Biochemist: The target is a peptidase M16 C-terminal domain-containing protein from Hyphomicrobiales. Its site consists mostly of strands, bordered by loops.

Target: MYGVIPRADTPPRNRPQEPEPQVHRRVSLSDPRVAQPSLQRSYLVPSYRTAKPGEAEALDVLAQVLGGGQTGRLYRELVAEQGLAAGAGAWYQSTAYDETRFGISASPRPGVTLETLEQAMDGVVAKMAKDGPDDVELARAKTRLTAEAIYARDNQATLARIYGAAWATGISVEDVNRWPDLIKRVSAADVKAAAAHYLVLKRAVTGYLTPPPAAAPAAPEKRS

Starting minibinder, 63 residues: SDEYEKALKAHVKFFRAYKEKKRKNLGGNDDIEAYIELLKKIMKAFVELRDEFRNGKLDDDDQ

Folding the sequences together gives this model.
Amino acid sequence: MYGVIPRADTPPRNRPQEPEPQVHRRVSLSDPRVAQPSLQRSYLVPSYRTAKPGEAEALDVLAQVLGGGQTGRLYRELVAEQGLAAGAGAWYQSTAYDETRFGISASPRPGVTLETLEQAMDGVVAKMAKDGPDDVELARAKTRLTAEAIYARDNQATLARIYGAAWATGISVEDVNRWPDLIKRVSAADVKAAAAHYLVLKRAVTGYLTPPPAAAPAAPEKRS
Amino acid sequence: SDEYEKALKAHVKFFRAYKEKKRKNLGGNDDIEAYIELLKKIMKAFVELRDEFRNGKLDDDDQ
Repeated sequence: MYGVIPRADTPPRNRPQEPEPQVHRRVSLSDPRVAQPSLQRSYLVPSYRTAKPGEAEALDVLAQVLGGGQTGRLYRELVAEQGLAAGAGAWYQSTAYDETRFGISASPRPGVTLETLEQAMDGVVAKMAKDGPDDVELARAKTRLTAEAIYARDNQATLARIYGAAWATGISVEDVNRWPDLIKRVSAADVKAAAAHYLVLKRAVTGYLTPPPAAAPAAPEKRS
Repeated sequence: SDEYEKALKAHVKFFRAYKEKKRKNLGGNDDIEAYIELLKKIMKAFVELRDEFRNGKLDDDDQ
């Protein structure tokens, strides 16, 4: 006589109760050289060479609105208001020959998991895609971008670097010189549309950089 | 032409200095090297993603 063969040990939740998740590419690296965890997100976006008219300028402005220092939306919401991040930023690899990357990075404060931080970051991106920037954010971003171009014109080494990058990626000197005027013409709707179209999970790769588990308090481990 | 070649050399020098400054700001036991290894993983996945869009395996709604 042999024992009962149990058939009731299947998980009780074998039907989906949540929306089917979008395909989202993830990588991770756990490494003893890492002191602080960090989150890296890269979106597939056009460069100035491959973009439709106005798109790359909108992405430049979007990167400033989201991640242009302490007045950027990522810093204000993740670092200052929510207190989840120790730092956050965004950047656009704009002068590439092919399609390129729009990057967002953040690092958590102690006790905050990368998963919690990612959810909060996704909320910031979603709000930008839904509402676009306000007038103050837009004006500040444009002023910072055009001021950098004006400063670069007064610095021969910096200007040489800009023209060299343009030459290496097939962008004319004339297009570089027109750039400040093109930035000034970017609308809030242009920025909103760029965020809504390009900053989406099907275009994203997300990377987690973590200390080894023996040293990491930030694992999805939770204590109450 | 000569102007452009000088610009390219300056760009390379600037980029190298930027990477070295970022390495120092990360500090510790070569945090930047671990960061670079993560970026390599991201770029591998990114190339695959880009190829899927180019091959039409992923939808692009901006038509």

Structural biologist: Every structure and outcome here is computed, not measured. Each mutant is compared with the template, the best design so far.

Biochemist: Start with tryptophan in place of Phe46 and leucine in place of Glu52, on binder helix 2. Phe46 lies against target residues 42–44, Thr100, Arg101 and Val205; Glu52 pairs with target Arg25. Does predicted binding drop?

Structural biologist: No, it climbs, and this becomes the template. The binder shifts and the salt bridge goes. Trp46 touches target Leu44, Glu99, Thr100 and Arg101, while binder Tyr18 reaches target Trp91. The broader ring may suit that patch, though the swaps aren't separated.

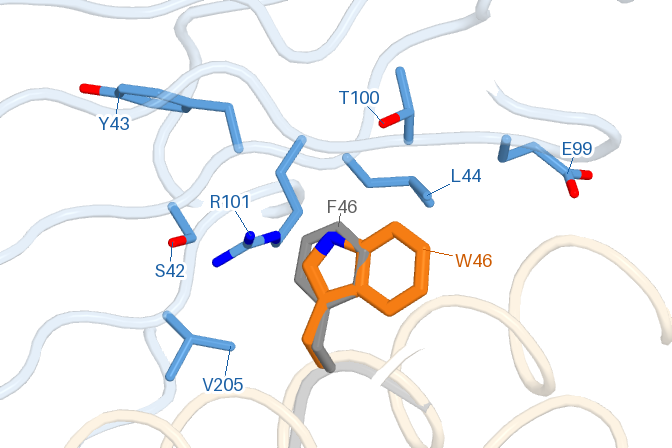
Tryptophan (orange) in place of Phe46 (gray), with target residues including Leu44, Glu99, Thr100 and Arg101 (blue). These views use one predicted model apiece and draw its polar contacts as dashes; only those that persist from model to model count as bonds in the text.

Biochemist: Take tyrosine in place of both that Trp46 and Asp61, which grazes target Lys202. Is this predicted to be the better binder?

Structural biologist: No, worse. Tyr46 hydrogen-bonds to the target backbone at Glu99 and Thr100, and Tyr61's backbone to target Lys202. Perhaps those bonds cannot replace tryptophan's wider surface.

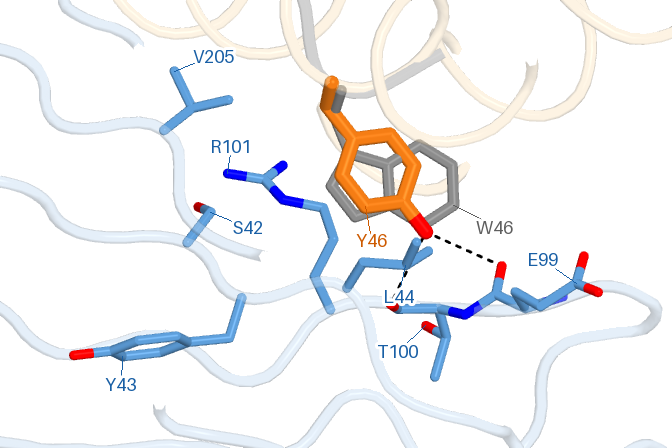
Tyrosine in place of Trp46, with target Leu44, Glu99, Thr100 and Arg101.

Biochemist: Now phenylalanine in place of Met43, which rests on target Arg101, and glutamate in place of Leu52, which skims target Arg25. Should I expect binding to change?

Structural biologist: Yes, for the better by prediction, so both carry forward. Phe43 stays against Arg101, and Glu52 restores the salt bridge. Binder His11 and Phe14 gain contacts around target Gln93. Either the ring against arginine or the charge pair could help.

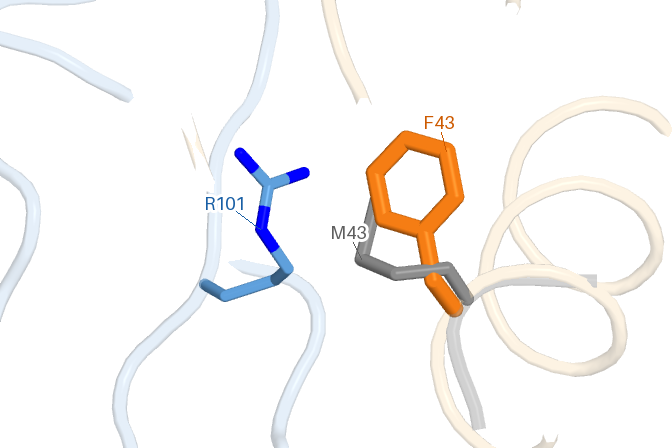
Phenylalanine in place of Met43, with target Arg101.

Biochemist: Consider tryptophan in place of Phe53, which touches target Leu44, Lys202 and Arg203, and glutamate in place of Asp60, which bonds to target His197 and Arg203. Is that a predicted improvement?

Structural biologist: No, roughly equal, so the template stays. Trp53 has the same neighbours, and Glu60 keeps only the Arg203 salt bridge. Extra ring area seems to add little here.

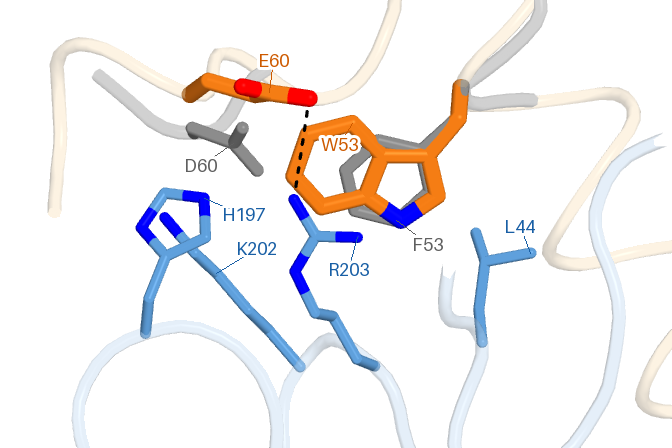
Tryptophan in place of Phe53 and glutamate in place of Asp60, with target Leu44, His197, Lys202 and Arg203.

Biochemist: Next is lysine in place of Gly27, just within reach of target Ala86 and Ser107, and aspartate in place of Leu49, seated on target Arg25, Arg203 and Ala204. Does this mutant gain or lose affinity?

Structural biologist: It loses much predicted affinity, and the binder cannot be placed reliably. Leucine may be needed against the arginines' hydrocarbon stems, or the loop may need glycine's flexibility.

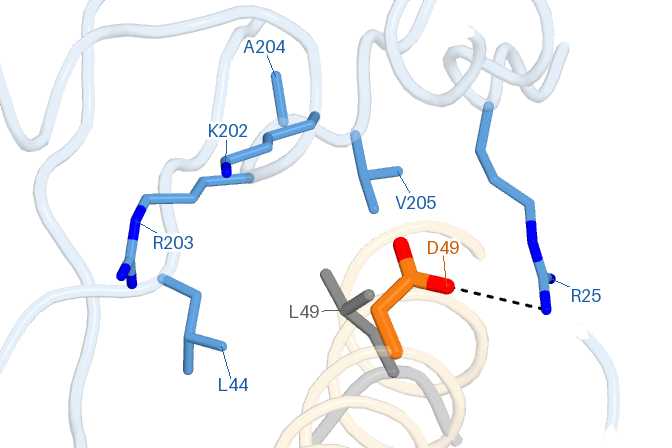
Aspartate in place of Leu49, with target Arg25, Arg203 and Ala204.

Biochemist: Judge threonine in place of Tyr35 and tyrosine in place of Leu38. Tyr35 touches target Ser38 and Leu209; Leu38 nestles among target Ser28, Leu29, Gln40 and residues 207–209. Does modelled binding drop?

Structural biologist: Yes, sharply. Thr35 has no lasting contact, and the binder moves, although Tyr38 hydrogen-bonds to the target backbone at Gln40 and Gly207. Crowding at 38 and lost packing at 35 are both plausible.

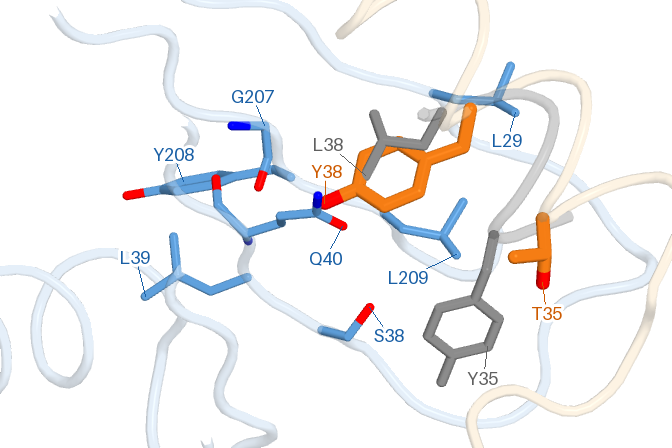
Tyrosine in place of Leu38 and threonine in place of Tyr35, with target Leu29, Gln40, Gly207 and Leu209.

Biochemist: Take methionine in place of Ala45, which touches target Val205, and alanine in place of Phe53, the ring against target Leu44, Lys202 and Arg203. Is this predicted to bind better?

Structural biologist: No, worse. Met45 adds target residues 25–27, but Ala53 only brushes Leu44. Losing the ring probably outweighs methionine's reach, unless methionine itself fits poorly.

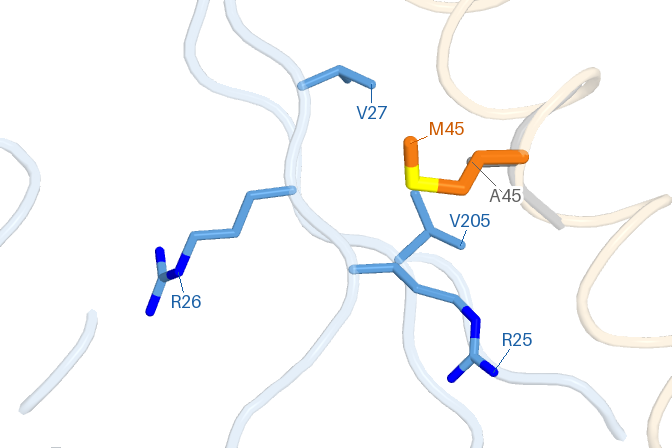
Methionine in place of Ala45, with target Arg25, Arg26, Val27 and Val205.

Biochemist: On helix 1, consider valine in place of Phe14, which covers target Trp91, Tyr92 and Gln93, and phenylalanine in place of Leu26, which grazes target Gly87 and Ala88. Should I expect binding to stay intact?

Structural biologist: Expect a change for the worse. Neither new residue holds a contact, the binder shifts, and its Tyr18 leaves target Trp91. Valine is likely too short to reach that strand.

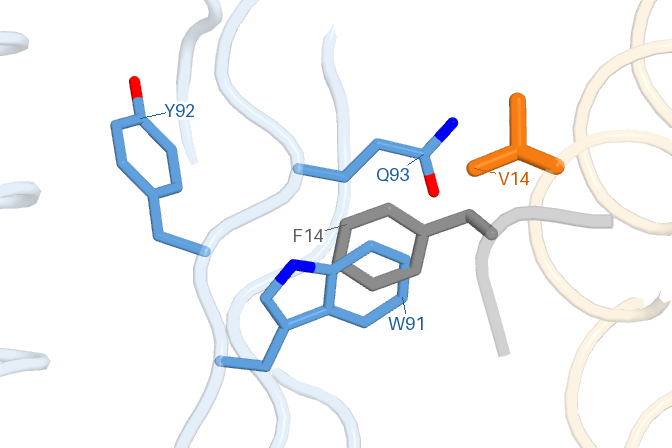
Valine in place of Phe14, with target Trp91, Tyr92 and Gln93.

Biochemist: What about phenylalanine in place of both Tyr18, on target Trp91, and Trp46, on target Leu44 and residues 99–101? Is that predicted to improve on the template?

Structural biologist: No, it is a large step backward. Phe18 still touches Trp91, but Phe46 and binder Arg50 lose target Glu99. The smaller ring at 46, the missing hydroxyl at 18, or both may be responsible.

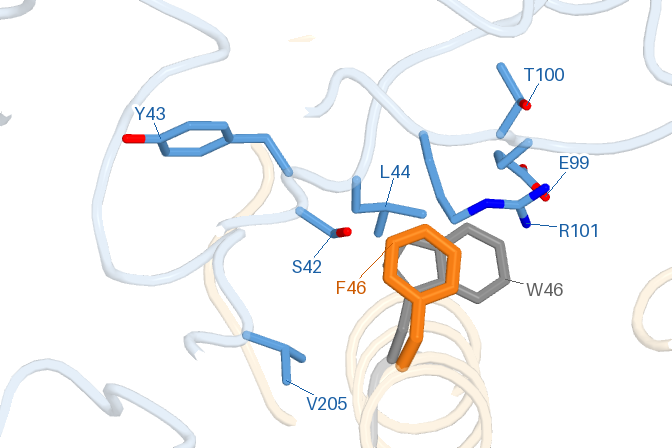
Phenylalanine in place of Trp46, with target Leu44, Glu99, Arg101 and Val205.

Biochemist: Now glutamine in place of Glu33, which skims target Arg33, and valine in place of Ile42, which sits on target Gln40, Val205 and Gly207. Is affinity gained or lost?

Structural biologist: Lost, by prediction. Val42 retains only Val205, suggesting that isoleucine's extra carbon fills useful space against the strands.

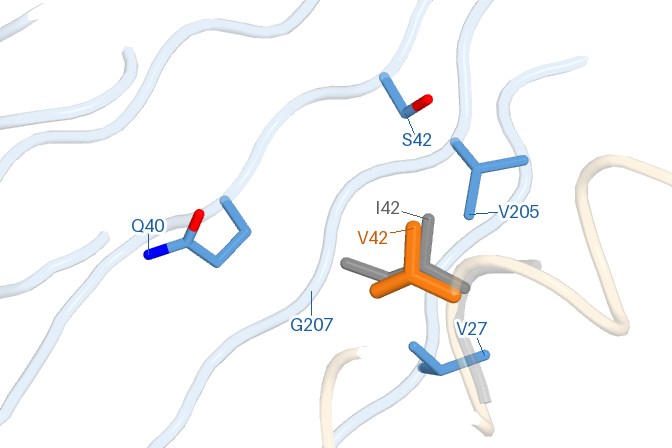
Valine in place of Ile42, with target Gln40, Val205 and Gly207.

Biochemist: Judge lysine in place of Leu38, tucked between target Leu29 and Leu209, and tyrosine in place of Arg50, which lies along target Leu44 and Glu99. Does computed binding drop?

Structural biologist: Yes, steeply, with no dependable bound arrangement to inspect. Burying a charge in leucine's greasy seat is a likely cause, though Tyr50 may contribute.

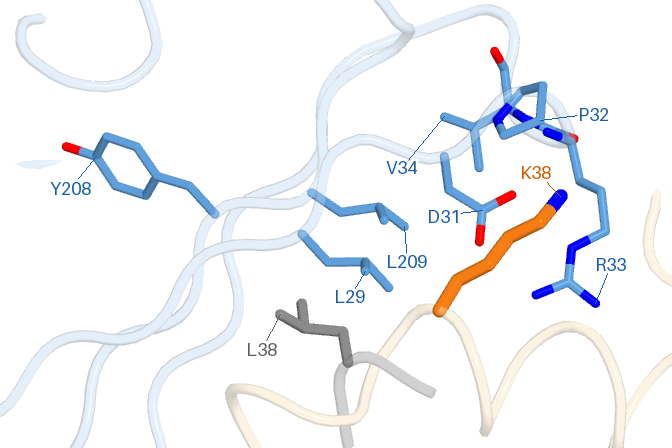
Lysine in place of Leu38, laid onto the template's pose, with target Leu29, Tyr208 and Leu209.

Biochemist: Take tyrosine in place of Phe15, which brushes target Gln40 and Trp91, and glutamine in place of binder Asp31, a loop residue against target Arg33. Is this the better predicted binder?

Structural biologist: No, it is worse. Tyr15 has no stable contact, while Gln31 touches target Val34 and hydrogen-bonds to the backbone of target Ala35 and Gln36. The binder shifts and its Phe14 loses target Trp91 and Tyr92, which may cost more than the loop gains.

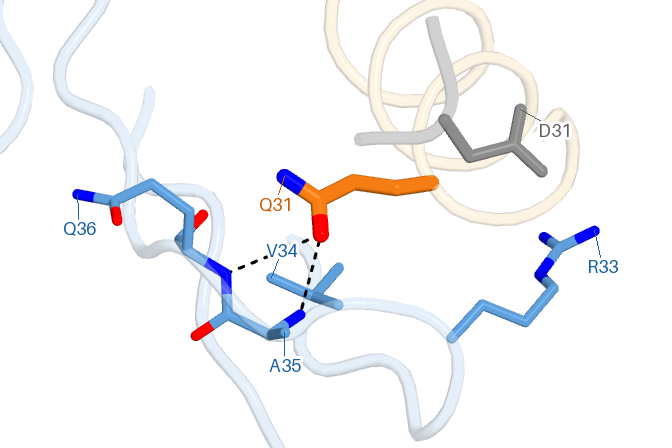
Glutamine in place of binder Asp31, with target Arg33, Val34, Ala35 and Gln36.

Biochemist: Consider phenylalanine in place of Tyr18, on target Trp91, now with lysine in place of Arg54, which pairs with target Asp98 and Glu99. Should I expect a change?

Structural biologist: Yes, predicted binding is far worse. Phe18 keeps Trp91, while Lys54 pairs only with Asp98. Both Phe18 mutants fare badly, hinting that a hydrogen-bonding group matters there, but its contacts don't show why, and neither mutant isolates it.

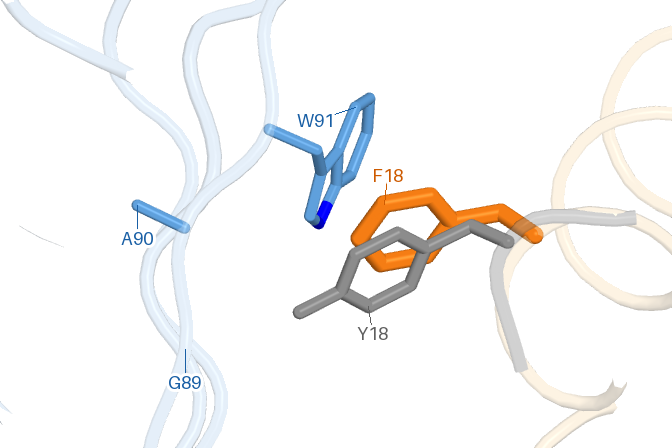
Phenylalanine in place of Tyr18, with target Gly89, Ala90 and Trp91.

Biochemist: Next is tryptophan in place of that same Tyr18, and asparagine in place of Lys22, which grazes target Gly69. Does this mutant gain or lose affinity?

Structural biologist: It gains predicted affinity and becomes the template. Trp18 spreads over target Gly89, Ala90, Trp91 and Ser105, hydrogen-bonding to Ala90's backbone. Asn22 holds no contact, but binder Asn25 gains target Gly69 and Gln70. A broad ring carrying a donor probably suits this strand, though either swap could contribute.

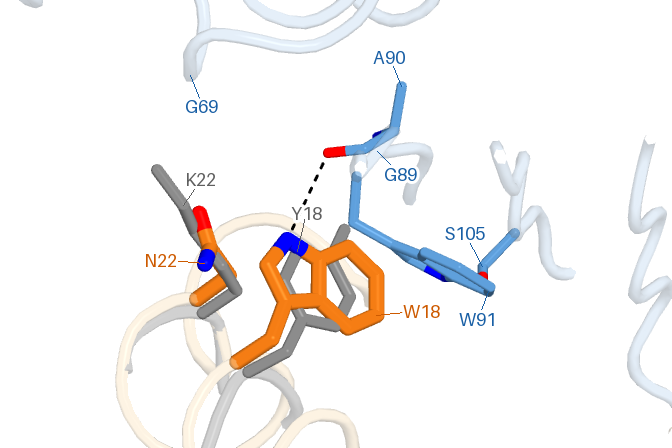
Tryptophan in place of Tyr18 and asparagine in place of Lys22, with target Gly69, Gly89, Ala90, Trp91 and Ser105.

Biochemist: Now valine in place of Tyr35, on target Ser38 and Leu209, and isoleucine in place of Lys41, on target Val27 and Leu29. Is that a predicted improvement?

Structural biologist: No, about equal, so the template stands. Ile41 keeps both neighbours, suggesting that hydrocarbon matters more than charge there. Val35 hardly reaches the target, so the earlier loss with Thr35 may owe more to Tyr38.

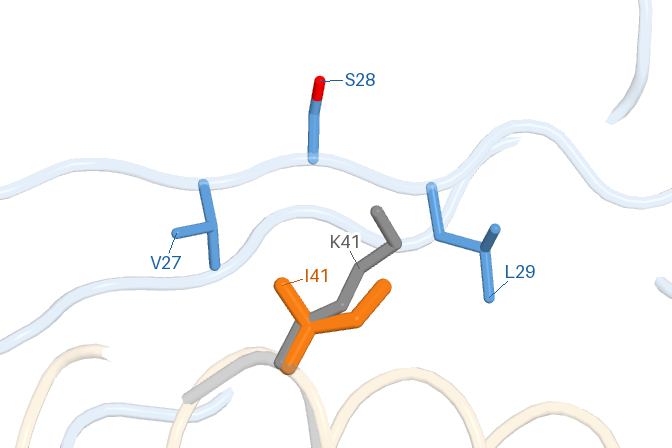
Isoleucine in place of Lys41, with target Val27, Ser28 and Leu29.

Biochemist: Judge lysine in place of Trp18, which spans target residues 89–91 and Ser105, and leucine in place of binder Asp31, against target Arg33. Does predicted binding drop?

Structural biologist: Yes, greatly. Lys18 keeps only Trp91, Leu31 moves to target Val34, and binder Lys21 loses its salt bridge to target Glu148. A flexible chain probably cannot replace the ring's packing and backbone bond.

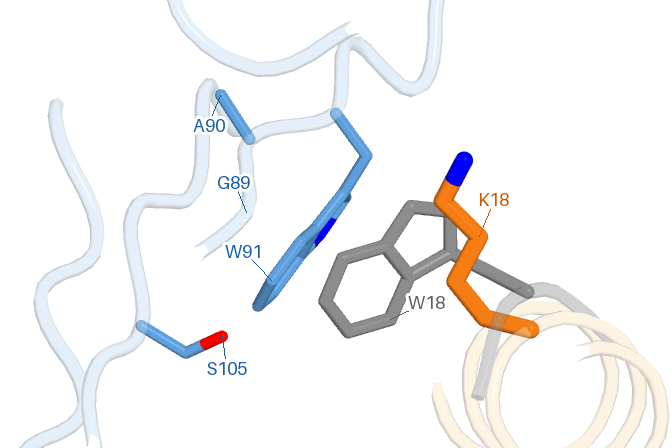
Lysine in place of Trp18, with target Gly89, Ala90, Trp91 and Ser105.

Biochemist: Which design comes out best overall?

Structural biologist: The one carrying Trp18, Asn22, Phe43 and Trp46, predicted to bind far better than the start, with a confidently modelled interface.

Its sequence: SDEYEKALKAHVKFFRAWKEKNRKNLGGNDDIEAYIELLKKIFKAWVELRDEFRNGKLDDDDQ

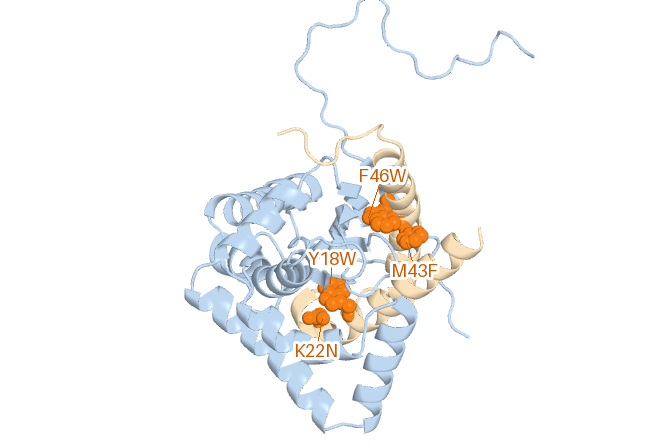
The whole final complex, with the target pale blue, the binder pale orange and side chains that differ from the start as orange spheres.

Biochemist: So what does this target want from a binder?

Structural biologist: The swaps come in pairs, so individual roles are inferred. On helix 1, the predictions favor aromatic rings along the strand around target Trp91: phenylalanine at 14 and tryptophan at 18. On helix 2, they favor aliphatic Leu38, Ile42 and Leu49 against the strands, Phe43 and Trp46 at target Arg101, and a ring at 53. Binder Glu52 and Arg54 add salt bridges to target Arg25 and to Asp98 and Glu99, respectively.

Binder positions 35, 41 and 60 appear more tolerant. The predictions argue against charge at 38 or 49, a bulky ring at 38, phenylalanine or lysine at 18, and smaller side chains at 14, 42, 46, 53 or 54.